Client: How does this 65-residue minibinder sit on its target, a DNA primase/polymerase bifunctional N-terminal domain-containing protein from Streptomyces?

Target sequence: MSTEEVRTHVADWLACTLPSPEEAQSEWDTGAPAMLRVGGLFDAVCIPSDVVRAAARSNGWAVIDGFLGEVLDGPVIHDPHRWFYALVPPRTTEAWRSPFARCLGGGAWLGVPRTDRTTLETSDPYWSVPLKSAGDLCSPHAVSELIDLGHRRLVEGAR

Starting design: NNKLRQLRRIIGSVRDPEAKRRLEALAEELKRAGSPEEEFAAIRKAEAVLDEFGLVGYWGWVVPR

Here is the predicted structure of the unmutated complex.
């Protein structure tokens, strides 16, 4: 399957978070993120940027993107300088206990970049790690381990 | 635009009465905005309310006309 075919299938799947999936396509056609409903097809863990940088021991976004791809092996959205959003299975928020990162579940919304936005080019969000295929999400355990590592390294660096 | 329509979509899903009331007032403020500065101010206020109630992970800025 080609990169374009994968991106199309993933975009169609993401748009199914909305009752009218064409609204997501309309928003992506403007070049802006689409506002998608969380809780049905995925939850999202909102990880502070400094936690991710500490875990990777890097301030270089390209190095961090590669690190996240290796460690999480699942989709991550980067809101530059603020947050990383790791996409996890729906209902992850029900068991989520980390004090260091918030898990967004049912009742929340997330601005999701167009699937071809895979590099930092503006201040807008992009895919730090794209989906490999529809529904191929991060393990909540792997995300929790990343957060614990990053927090531990932040505490070490502050001393 | 796009930001008012997105905000109204979000409001339609809000169950917390206080959050809904505050966001509806801000949607009205955004609708009545007569300048880019007023639009920006309304959007920033709405973002703060959405963040306070954990309703949005990222919403972003109004795309310039």
């Amino acid at each position: 399957m080609s990169t374009e075919e994968v991106r199309t299938h993933v975009a169609d799947w993401l748009a199914c978070t909305l009752p009218s999936p064409e609204e997501a396509q309309s928003e992506w056609d403007t070049g802006a993120p689409a506002m998608l409903r969380v809780g049905g097809l995925f939850d999202a863990v909102c990880i502070p940027s400094d936690v991710v940088r500490a875990a990777a021991r890097s301030n270089g976004w390209a190095v961090i993107d590669g690190f996240l791809g290796e460690v999480l092996d699942g989709p991550v959205i980067h809101d530059p300088h603020r947050w990383f959003y790791a996409l996890v299975p729906p209902r992850t928020t029900e068991a989520w206990r980390s004090p260091f990162a918030r898990c967004l579940g049912g009742g929340a919304w997330l601005g999701v970049p167009r699937t071809d936005r895979t590099t930092l080019e503006t201040s807008d969000p992009y895919w730090s790690v794209p989906l490999k295929s529809a529904g191929d999400l991060c393990s909540p355990h792997a995300v929790s381990e990343l957060i614990d590592l990053g927090h531990r390294r932040l505490v070490e660096g502050a001393r | 635009n796009n930001k008012l329509r997105q905000l109204r979509r979000i409001i339609g899903s809000v169950r917390d009465p206080e959050a809904k009331r505050r966001l509806e007032a801000l949607a009205e403020e955004l609708k009545r905005a007569g300048s880019p500065e007023e639009e920006f101010a309304a959007i920033r206020k709405a973002e703060a309310v959405l963040d306070e109630f954990g309703l949005v992970g990222y919403w972003g800025w109004v795309v310039p006309r």

Consultant: Every structure and binding effect discussed here is inferred by computation, and none is measured. The binder's first helix lays R5, Q6, R9, I10 and S13 across a target patch made of acidic E23 and E27 and hydrophobic M35 and W109. The binder's loop from L55 to W59 forms backbone hydrogen bonds with target W109 and G111, while D51, in its third helix, pairs with target R102.

Client: What does the substitution S13N do to the binder?

Consultant: It brings a large predicted loss. Serine rests against target W109 and hydrogen-bonds to it, whereas the asparagine candidate cannot be placed reliably. Asparagine can also hydrogen-bond, but probably needs more room.

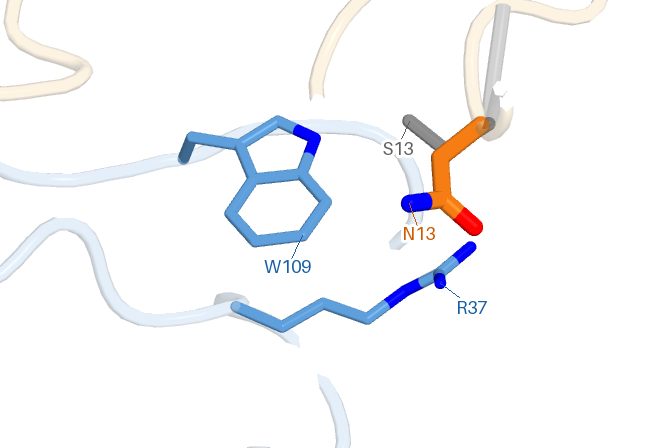
S13N near target R37 and W109, overlaid on the starting pose, with the old side chain gray, the new one orange and target residues blue. Only one of the repeated predictions is pictured each time, with dashes for its possible hydrogen bonds; the text goes by what most predictions agree on, which may be fewer bonds.

Client: And L55F, in the loop?

Consultant: This candidate is expected to be a much weaker binder. L55 bonds to target W109 backbone to backbone, and with phenylalanine the binding mode becomes uncertain. The bulky ring may keep the two backbones from lining up.

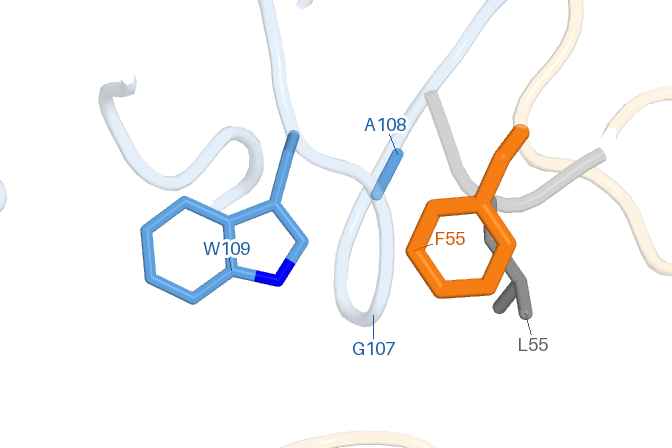
L55F beside target G107, A108 and W109.

Client: What about R5K, A41E and A42V together?

Consultant: They give a predicted loss. R5 forms a salt bridge with target E27, while the two alanines in the third helix have no lasting target contact. No dependable arrangement emerges for the candidate, and the blame cannot be assigned to one substitution.

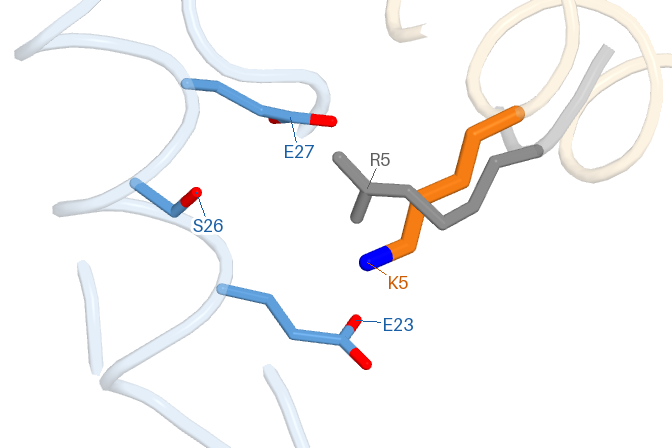
R5K with target E23, S26 and E27.

Client: How does G57F fare?

Consultant: The predicted loss is large. This loop glycine uses its backbone to hydrogen-bond with target Y85 and W109. The candidate has no trustworthy placement, plausibly because such a close approach leaves no space for a ring.

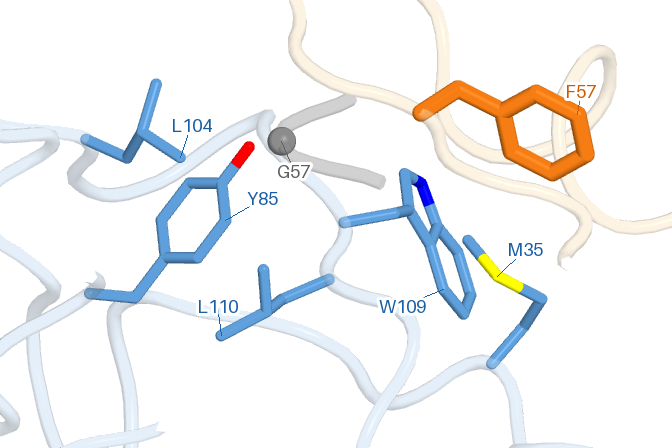
G57F on the starting pose, among target M35, Y85, L104, W109 and L110.

Client: What happens with V63E, near the binder's C-terminus?

Consultant: It is expected to be a stronger binder and becomes the parent sequence, the basis for subsequent substitutions and comparisons. Neither valine nor glutamate steadily touches the target. Elsewhere, binder N2 gains a hydrogen bond to target T30, and binder D51 loses its salt bridge to target R102. Those shifts do not clearly explain the gain.

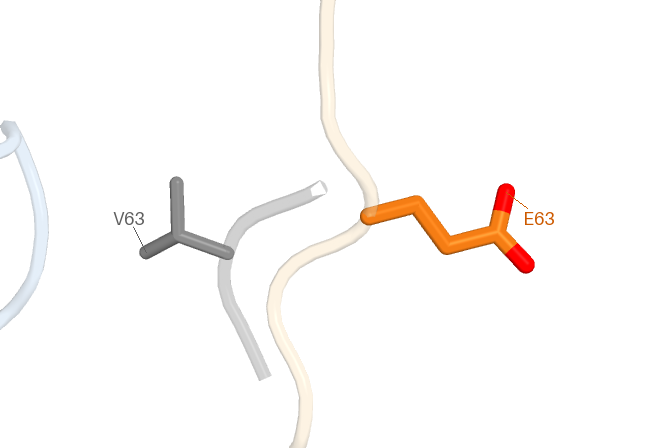
V63E, with the old binder laid onto the new pose and no target residue close enough to draw.

Client: Does Q6L change things in the first helix?

Consultant: Yes, a much weaker binder is expected. Q6 lies against target E27 and M35 and hydrogen-bonds to E27. Leucine cannot supply that bond, which may be why the candidate's position on the target is unresolved.

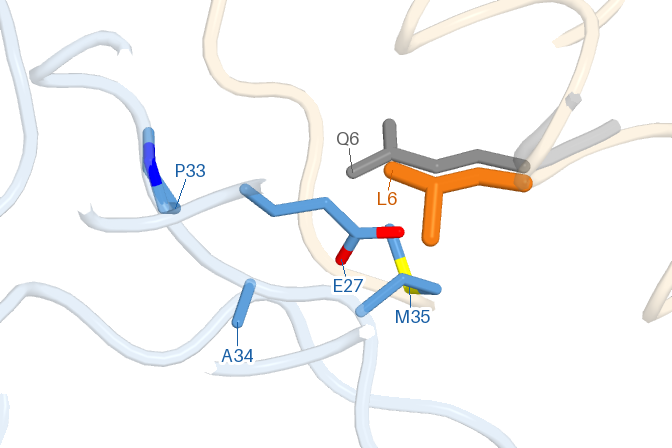
Q6L on the parent's pose, near target E27, P33, A34 and M35.

Client: And N2R?

Consultant: That is a predicted loss. At the start of the first helix, N2 touches target E27 and hydrogen-bonds to T30. Arginine only grazes these and target A32, so its long side chain seems to give up a close fit without gaining a salt bridge.

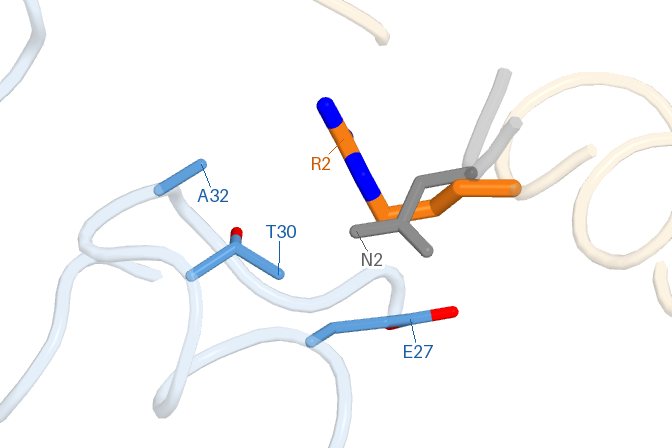
N2R beside target E27, T30 and A32.

Client: What comes of I10W?

Consultant: A large predicted loss follows. Isoleucine nestles against target M35 and W109, but the tryptophan candidate finds no convincing fit. Both are hydrophobic, so size or shape is the likely problem.

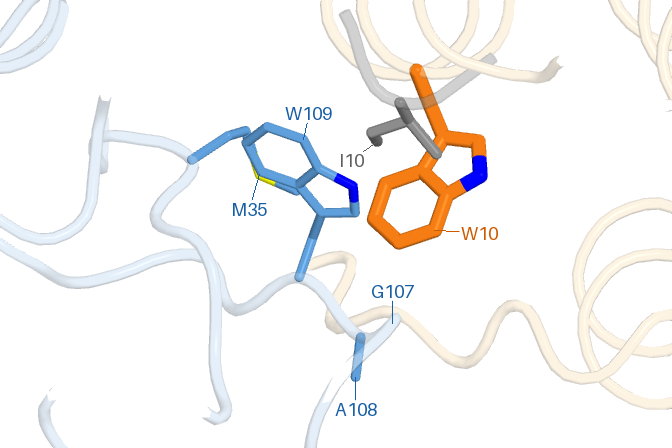
I10W with target M35, G107, A108 and W109.

Client: How about combining Q6M, R9F and L55I?

Consultant: This is expected to be a far weaker binder. In the parent sequence, R9 forms salt bridges with target E23 and E27, Q6 bonds to target E27, and L55 to the backbone of target W109. The candidate cannot be positioned with confidence. Removing polar partners from the acidic patch is a plausible cause, though the individual effects are inseparable.

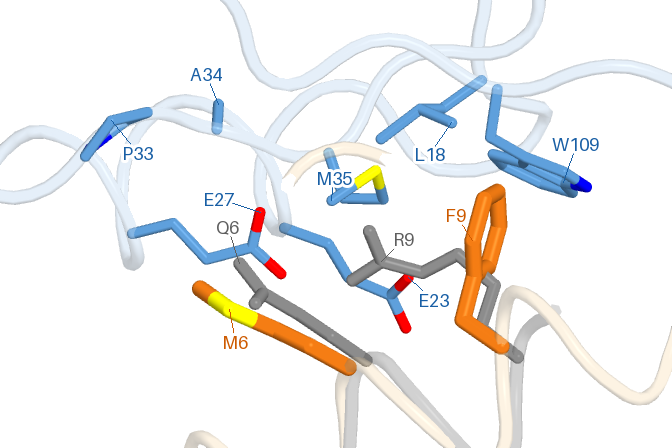
R9F and Q6M on the parent's pose, with target residues including E23, E27, M35 and W109.

Client: What does W61P do?

Consultant: It yields a predicted gain and joins V63E in the parent sequence. Neither residue at this loop position keeps contact with the target, so the interface offers no explanation. Proline might restrict the loop's motion usefully.

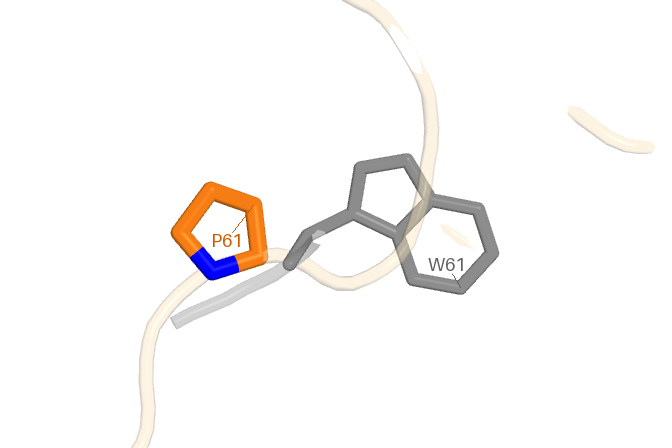
W61P, with no target residue near enough to show.

Client: And G54D, earlier in that loop?

Consultant: Predicted binding is essentially unchanged, so the parent sequence keeps G54. Glycine just brushes target R102 and A108, while aspartate forms a salt bridge with R102. The cost of shedding water or altering the loop may offset that attraction.

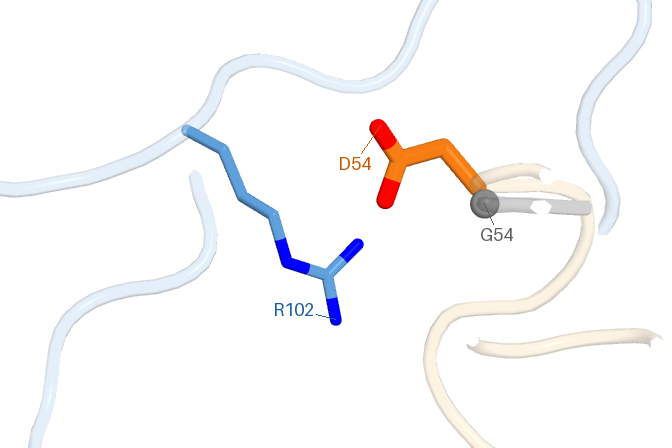
G54D next to target R102.

Client: How does N2H compare?

Consultant: It is expected to be a weaker binder. Histidine trades the hydrogen bond to target T30 for contact with E27. Also gone are binder R5's salt bridge to target E27, binder Q6's bond to the target P33 backbone, and binder I10's contact with target M35, suggesting that the helix shifts.

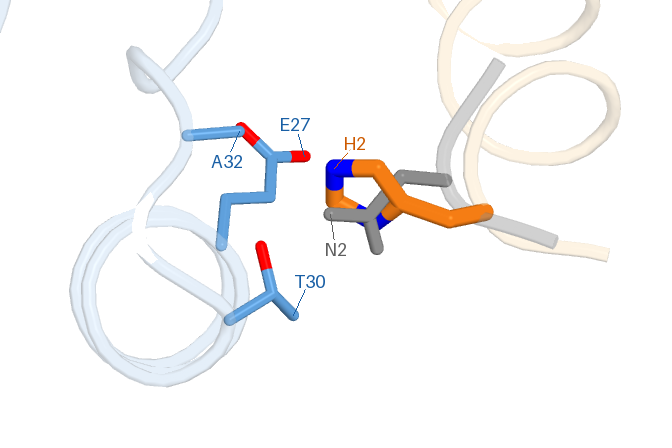
N2H near target E27, T30 and A32.

Client: What about R9G alone?

Consultant: There is a large predicted loss. Arginine pairs with target E23 and E27, leans on L18 and W109, and hydrogen-bonds to the M35 backbone. Glycine offers none of this and tends to destabilize helices, and either could explain why no reliable complex emerges.

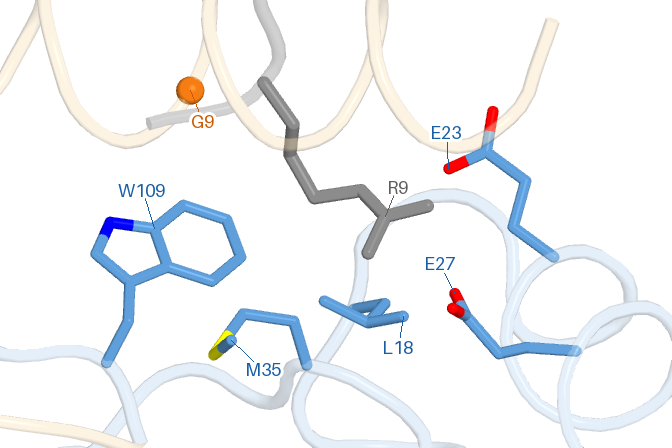
R9G among target L18, E23, E27, M35 and W109.

Client: And R9H with L55D and R65L?

Consultant: A much weaker binder is expected, with no clear placement. Histidine lacks arginine's reach and dependable charge for target E23 and E27. Aspartate puts a charge where the loop meets target W109, and leucine replaces a terminal residue that only skims target S123. Given R9G, position 9 is a suspect, but it is not isolated here.

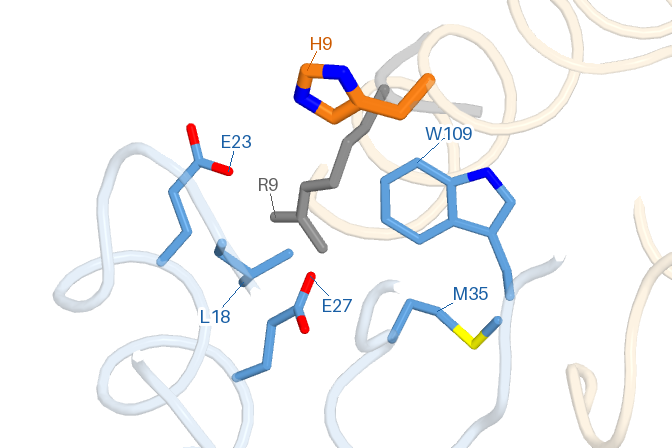
R9H with target L18, E23, E27, M35 and W109.

Client: Where does R5Y land?

Consultant: It comes out as a predicted loss. A hydrogen bond to target E23 replaces the salt bridge to E27. Binder N2 also lets go of target T30, and binder Q6 loses its packing against target E27 and its bond to the P33 backbone. The ring may unsettle this end of the helix.

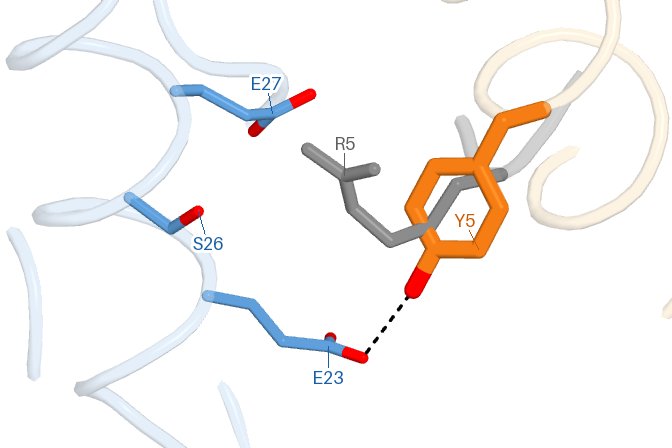
R5Y beside target E23, S26 and E27.

Client: What is the effect of S13F?

Consultant: The candidate is expected to be a far weaker binder, and where it would sit is unclear. Phenylalanine cannot make serine's hydrogen bond to target W109 and is much larger. Since polar asparagine also fares badly here, limited space is the likelier shared cause.

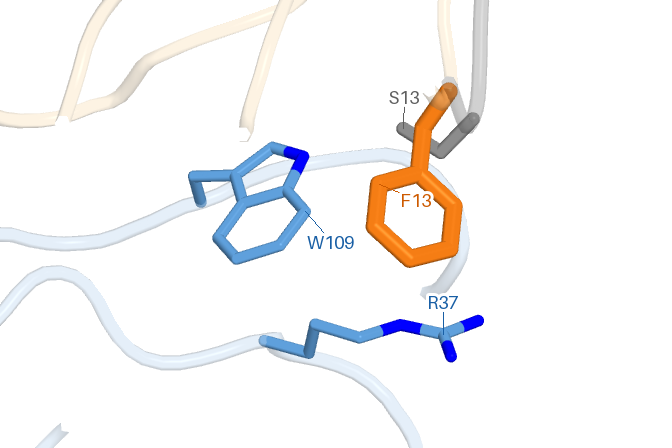
S13F near target R37 and W109.

Client: What do N2L, G54D and V62G do together?

Consultant: They produce a predicted gain, and all enter the parent sequence. L2 rests against target E27 in place of the hydrogen bond to T30, D54 pairs with target R102, and loop position 62 has no steady contact before or after. Binder R5 loses its salt bridge to target E27, and binder I10 its contact with target M35. N2H gives up those contacts too, so they do not explain the outcome. G54D alone is about neutral, so the other substitutions or the combination presumably matter.

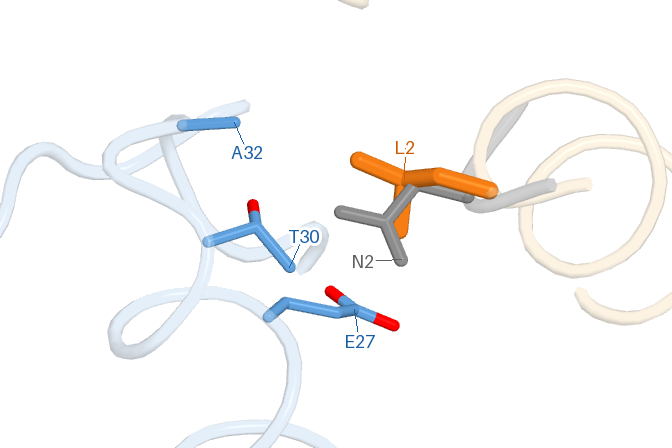
N2L beside target E27, T30 and A32.

Client: Which design is best overall?

Consultant: That candidate, carrying N2L, G54D, W61P, V62G and V63E. It is expected to be a much stronger binder than the start, and its interface is predicted with confidence.

Final design: NLKLRQLRRIIGSVRDPEAKRRLEALAEELKRAGSPEEEFAAIRKAEAVLDEFDLVGYWGPGEPR

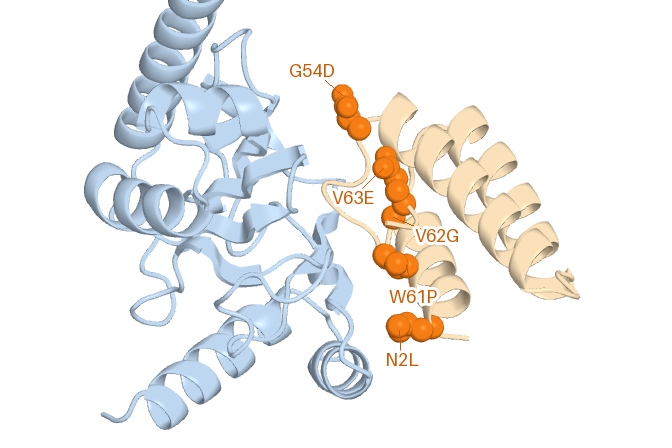
The whole final complex, with the target pale blue, the binder pale orange and side chains that differ from the start as orange spheres.

Client: What does this target want from a binder, then?

Consultant: The predictions favor a first helix with arginine at 9 for target E23 and E27, hydrogen-bonding glutamine at 6, and, against target W109, a medium-sized hydrophobic residue at 10 and small serine at 13. In the binder's loop, they favor leucine at 55 and glycine at 57, whose backbones bond to target W109. Binder Y58 and W59 add aromatic contacts, though neither is varied here.

They disfavor extra bulk at binder positions 10, 13, 55 and 57, removing the polar groups at 6 and 9, tyrosine at 5, and arginine or histidine at 2. The predicted gains come from substitutions outside that core, notably at binder positions 61 and 63, which make no steady target contact.